Researcher: A lone tryptophan sits among the charged and nonpolar side chains of a mostly helical site on the target, a NIPSNAP domain-containing protein from Paenibacillus.

The target sequence is: MSKVFVEYAILPESREVYLSFMRERLRDNEKLSLLEGTDQPNLFVEIWTPVSPDEYTRMREVRLGSGDPIWGRMHPWIKGGREKLHIWHFRSIGPDE

The starting design, an 84-residue minibinder, is: MKYSKKELAEVFEKAKKEAEELAKKGKNFANALYMLLQKYAKKRGLNVDEFFEDLAEFEGYKEFLENPKAYEESLKKLAEELKQ

Modelled complex:
Amino acid sequence: MSKVFVEYAILPESREVYLSFMRERLRDNEKLSLLEGTDQPNLFVEIWTPVSPDEYTRMREVRLGSGDPIWGRMHPWIKGGREKLHIWHFRSIGPDE
Amino acid sequence: MKYSKKELAEVFEKAKKEAEELAKKGKNFANALYMLLQKYAKKRGLNVDEFFEDLAEFEGYKEFLENPKAYEESLKKLAEELKQ
């Protein structure tokens, strides 16, 4: 089973607007889970499950690029800007692998 | 586009005017504008994501998106001048 992780820190003054945006993303995307650091306020991780390699390629373009009319909206809220958004694709490794 | 230019303009100008007043009181203009745009789109029964997709091509908001820091700096200068 393959997953995508997206990681970024959110500017403290943008926390409220970021969460308002992400609550809509959570409602619209059953694959999405959102986590915040327990001892790092405003550090967020998205987990998307399942995501194929082809889907990941598209997600990477959407999330890192400047052209998406939905996901591009959050870039100004990221501490350090768009370049500080990190995205990875991971494969689960079971005990018998 | 789903929504007319007139409808986009009505929501945008109302939200912009209120966000400018909040910015004069020290609030972050861009964040206030976003929250107000969302609020008023919802009050009109518009789909928020379709609204923002259309709004991104609406000239008034598109100009802000392309140069948000310049707009915020202009508000700061105006607020400082009015304080005189």

Modeller: Every structure and binding outcome I describe is computed, not measured.

Researcher: Suppose the binder takes F to V at position 52. What happens to its binding?

Modeller: It is predicted to weaken. Valine replaces an aromatic ring on helix 3 with a small branched group. Neither this variant nor the starting design has a reliable placement on the target, so contacts cannot explain the difference. F52 stays.

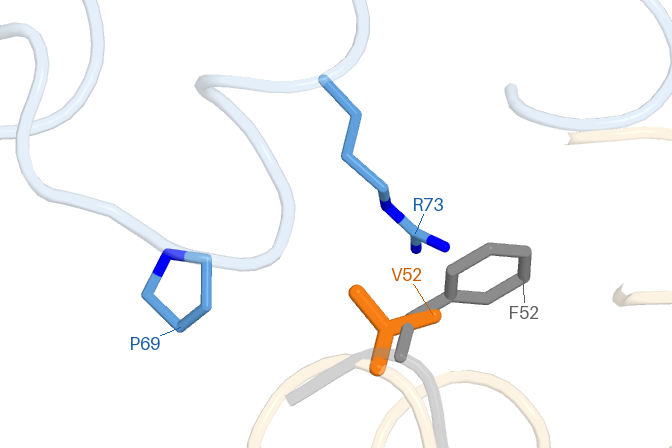
F to V at position 52, with the old side chain gray, the new one orange, and target residues P69 and R73 blue. Throughout, dashed lines are the polar contacts of just the one model drawn; only those that persist from model to model count as bonds in the text.

Researcher: Tighter or looser binding after M to L at position 35?

Modeller: Tighter, by prediction. The binder now adopts a defined position, with L35 on helix 2 resting against the target's E16 and V17. Leucine is similarly nonpolar but less flexible, and its shape may fit this patch better. This becomes the best design so far.

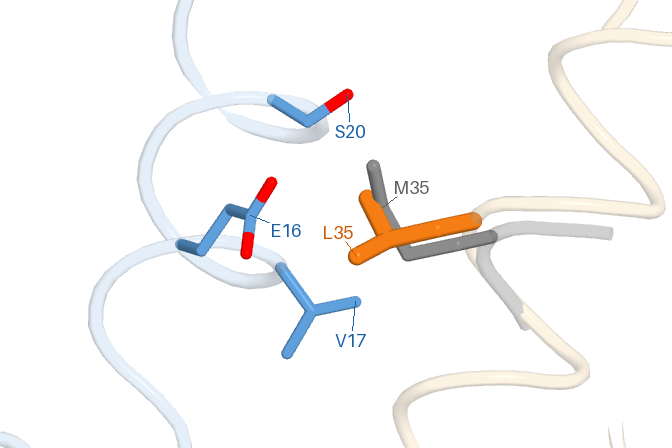
M to L at position 35, with target residues E16, V17 and S20.

Researcher: How does N to P at position 28 affect affinity?

Modeller: Predicted affinity probably decreases. This loop asparagine has no consistent partner, whereas proline touches the target's E13. Binder K27 gains a salt bridge to target E16, but binder N31 loses its packing against target S14. Proline's rigidity may shift the start of helix 2, and it is not kept.

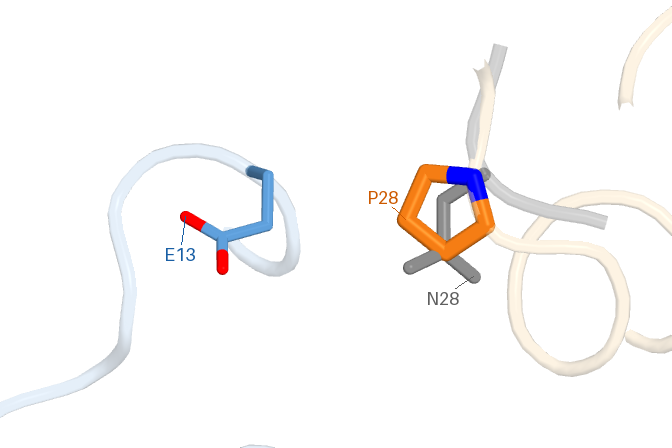
N to P at position 28, with target residue E13.

Researcher: Is the interaction likely to be reinforced by L to W at position 35?

Modeller: No, it is likely to be severely undermined. The binder no longer docks convincingly. Tryptophan's double ring may be too bulky for the place leucine occupies against the target's E16 and V17.

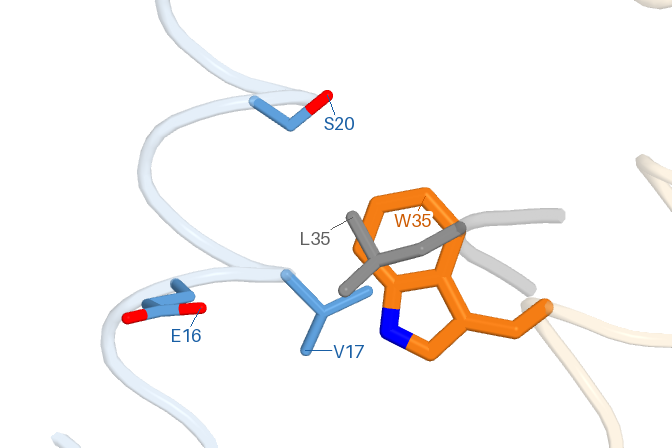
L to W at position 35, with target residues E16, V17 and S20.

Researcher: Should I prioritize L to D at position 35 when choosing binders to make?

Modeller: No, predicted binding falls sharply, and no clear binding mode remains. Aspartate would put a negative charge beside the target's acidic E16 and offer its V17 little nonpolar surface, which plausibly explains the drop.

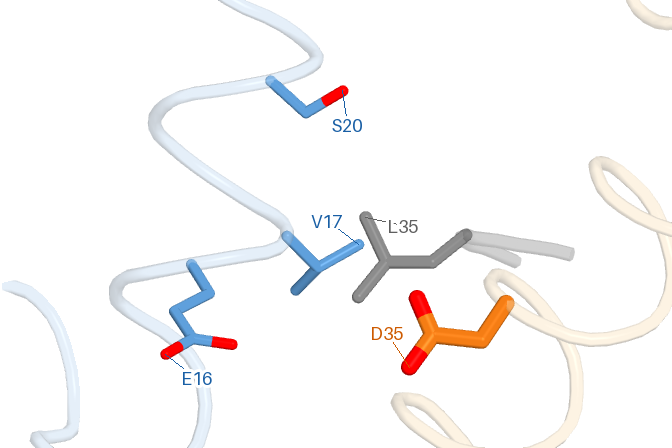
L to D at position 35, with target residues E16, V17 and S20.

Researcher: Does Q to M at position 38, with L to M at position 65, compromise recognition?

Modeller: Yes, modelled recognition suffers badly, and the placement becomes uncertain. Q38 on helix 2 hydrogen-bonds to the target's S20, a bond methionine is unlikely to reproduce, while L65 on helix 4 has no regular contact. The loss cannot be assigned to either substitution alone, and the pair is dropped.

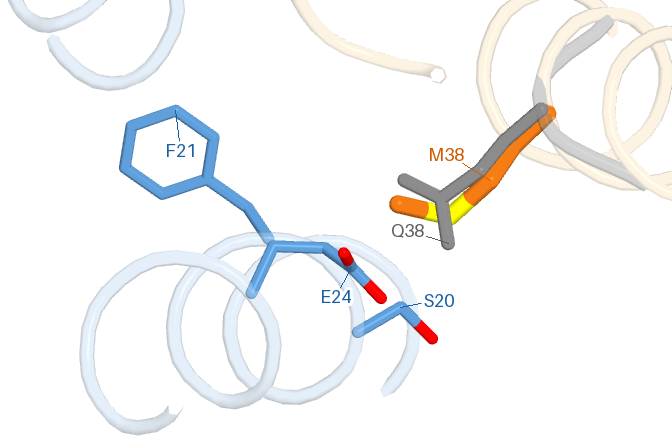
Q to M at position 38, with target residues S20, F21 and E24.

Researcher: Suppose L to M at position 65 comes with A to G at position 70. What happens?

Modeller: Binding is expected to weaken, with no dependable docking. Neither original residue touches the target consistently, so the contacts offer no explanation. Glycine might loosen the binder's loop, but its effect is not isolated.

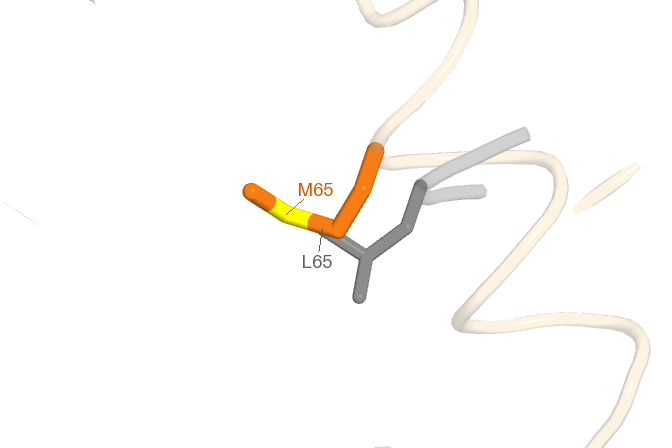
L to M at position 65, with no target residue near enough to draw.

Researcher: Tighter or looser after L to I at position 35, Q to A at position 38 and E to D at position 53?

Modeller: Much looser in the prediction, with no settled orientation. All three alter contacting residues. Isoleucine moves the branch point beside the target's V17, alanine cannot hydrogen-bond to its S20, and aspartate shortens the helix 3 side chain that lies against its P69. Any of these could contribute.

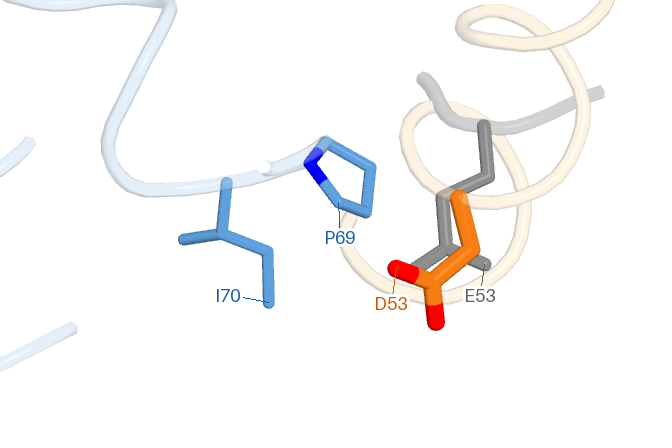
E to D at position 53, with target residues P69 and I70.

Researcher: Evaluate K to N at position 27, L to M at position 35 and Q to D at position 38 together.

Modeller: Computed affinity decreases greatly, and the complex is poorly defined. The binder's loop residue K27 has no stable contact to lose, but position 35 reverts to the less favorable methionine. Aspartate at 38 may also miss the target's S20 and repel its E24.

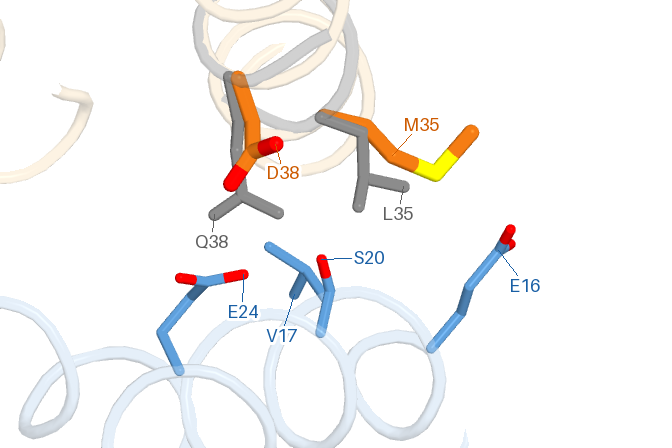
L to M at position 35 and Q to D at position 38, with target residues E16, V17, S20 and E24.

Researcher: Is the interaction reinforced by N to H at position 31, Q to T at position 38 and E to I at position 53?

Modeller: No, it is predicted to be heavily undermined, leaving no trustworthy placement. N31 on helix 2 hydrogen-bonds to the target's E13 backbone, S14 and W77, and nestles against its S14 and V17. A histidine ring may not fit that network, though the other substitutions also put contacts with target S20 and P69 at risk.

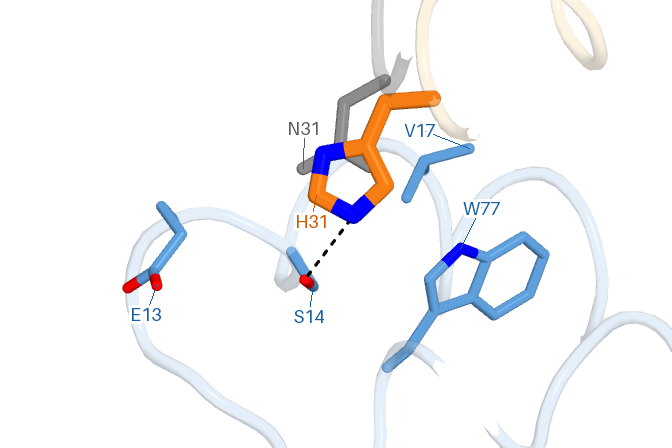
N to H at position 31, with target residues E13, S14, V17 and W77.

Researcher: Should I prioritize L to K at position 35?

Modeller: No, expected binding falls steeply and the docking becomes unreliable. Lysine could in principle pair with the target's E16, so the result suggests that leucine's nonpolar fit against E16 and V17 matters more than complementary charge.

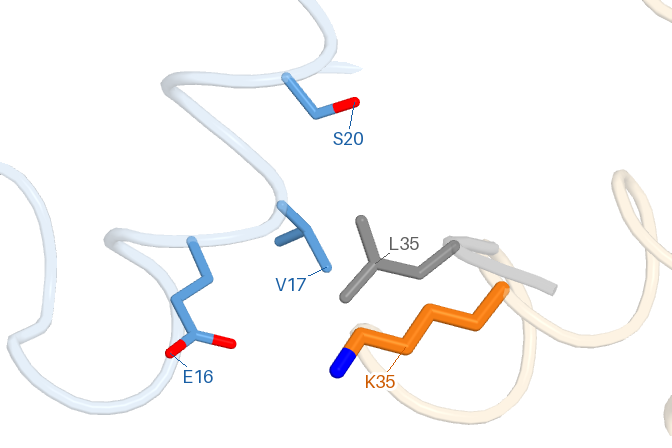
L to K at position 35, with target residues E16, V17 and S20.

Researcher: Does F to Y at position 52 compromise recognition?

Modeller: Yes, severely, according to the prediction. In the best design so far, F52 lies against the target's R73, while the tyrosine variant finds no clear position. The added hydroxyl may lack room or a hydrogen-bond partner.

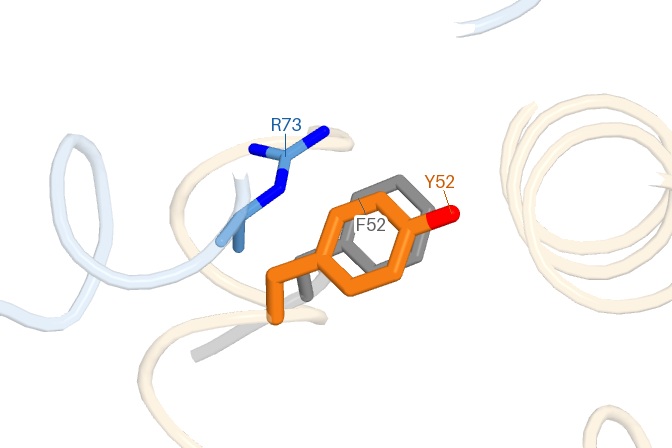
F to Y at position 52, with target residue R73.

Researcher: Suppose we introduce N to S at position 31 and E to G at position 53. What follows?

Modeller: Binding is predicted to weaken greatly, with no well-defined complex. Serine may be too short to link the target's E13, S14 and W77. Glycine removes the side chain touching its P69 and may destabilize the binder's helix 3. The two effects cannot be separated.

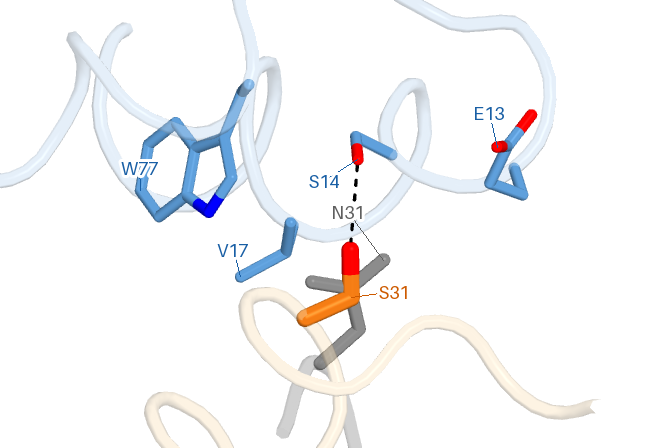
N to S at position 31, with target residues E13, S14, V17 and W77.

Researcher: Tighter or looser after L to T at position 35?

Modeller: Far looser, as modelled, and the binder's position is again unresolved. Threonine is shorter, more polar and less suited to a helix, so it probably covers the target's E16 and V17 poorly.

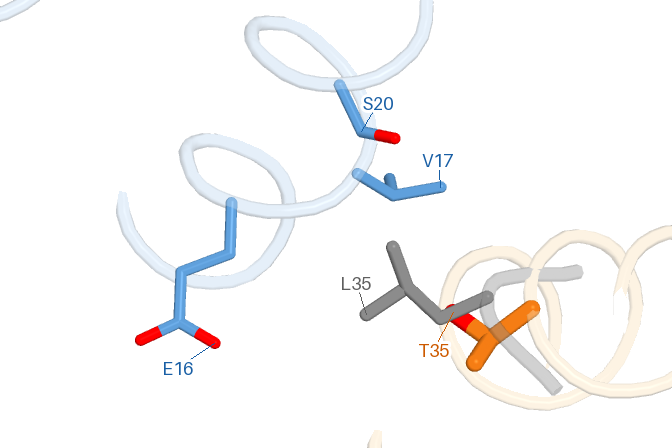
L to T at position 35, with target residues E16, V17 and S20.

Researcher: What do Y to D at position 34 and L to A at position 35 do to affinity?

Modeller: Predicted affinity decreases sharply, and no convincing interface forms. Y34 on helix 2 sits against the target's V17, R73 and W77 and hydrogen-bonds to that arginine. Both side chains shrink. Given how sensitive position 35 is, alanine could account for the loss, leaving aspartate's effect unknown.

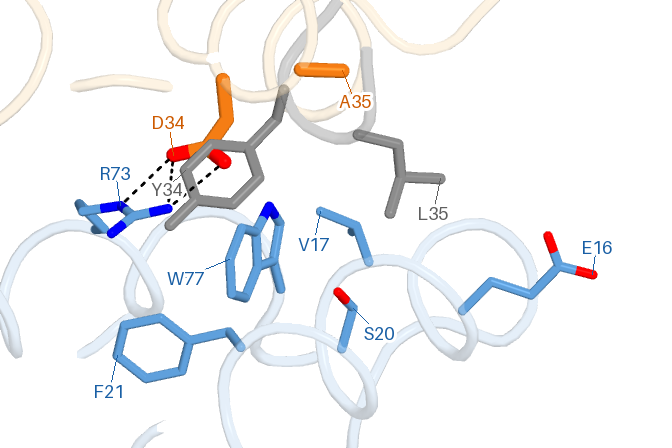
Y to D at position 34 and L to A at position 35, with target residues E16, V17, S20, F21, R73 and W77.

Researcher: Is the interaction reinforced by Y to D at position 34, L to F at position 46 and A to Y at position 56?

Modeller: Yes, it is predicted to be greatly reinforced. With L35 present, D34 keeps contact with the target's V17 and W77 and forms a salt bridge with its R73. On helix 3, where alanine has no lasting contact, Y56 hydrogen-bonds to the target's S66 backbone and covers its G67 and P69. Loop position 46 has no regular partner either way.

Binder E53 and P68 also gain contacts with target I70 and P76 respectively, while salt bridges from binder K42 to target E24 and binder D49 to target R73 disappear. D34 and Y56 are plausible contributors, but neither is isolated. All three substitutions enter the best design so far.

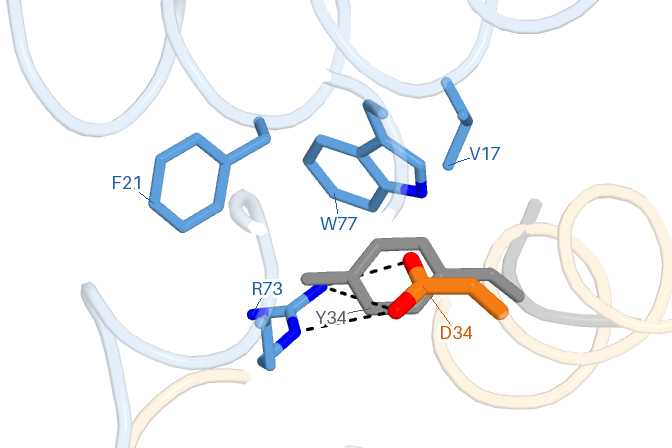
Y to D at position 34, with target residues V17, F21, R73 and W77.

Researcher: Should I prioritize Q to M at position 38 with Y to F at position 61?

Modeller: Yes, predicted binding rises, and both are kept. M38 trades the hydrogen bond to the target's S20 for glancing contact with its V17, S20, F21 and R73. On helix 4, Y61 only grazes that arginine, and F61 has no consistent contact. Binder K42 regains its salt bridge to target E24, though it also approaches the target's positively charged R27. Methionine may suit this partly nonpolar patch, but its earlier pairing fares badly, so it cannot take the credit alone.

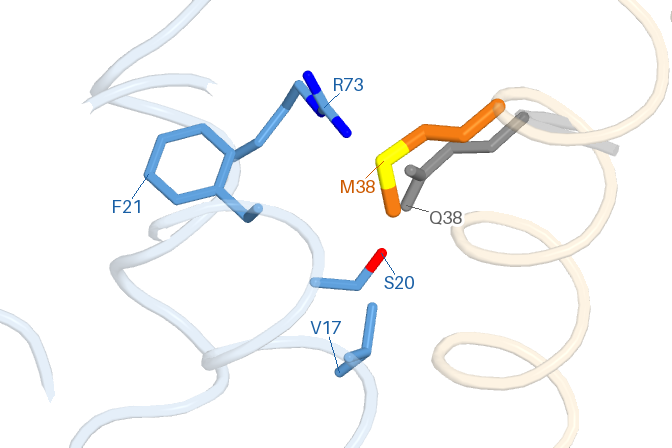
Q to M at position 38, with target residues V17, S20, F21 and R73.

Researcher: Which design is best overall?

Modeller: That variant, which is predicted to bind far better than the start, with a confidently modelled interface. It carries D34, L35, M38, F46, Y56 and F61.

Its sequence is: MKYSKKELAEVFEKAKKEAEELAKKGKNFANALDLLLMKYAKKRGFNVDEFFEDLYEFEGFKEFLENPKAYEESLKKLAEELKQ

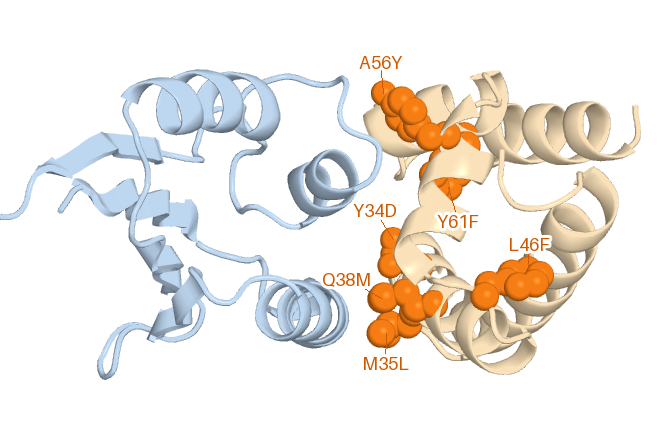
The final complex, with the target pale blue, the binder pale orange, and side chains that differ from the start as orange spheres.

Researcher: What does this target want from a binder?

Modeller: On helix 2, the predictions favor leucine at 35 against the target's E16 and V17, and asparagine at 31 for hydrogen bonds to its E13 backbone, S14 and W77. The target's R73 is met by an acidic side chain at 34 and by the binder's nonpolar F52 and L65. On helix 3, tyrosine at 56 reaches the target's S66 and G67 backbone, and glutamate at 53 lies against its P69 and I70. Binder K42 and D49 pair with target E24 and R25 respectively, although each also sits near a like charge.

The predictions disfavor bulky, charged or small polar replacements at 35, and even methionine there. They also disfavor valine or tyrosine at 52 and probably proline at 28. Support for N31, D34, M38, F46, E53, Y56 and F61 comes from combined substitutions, so these are best kept together.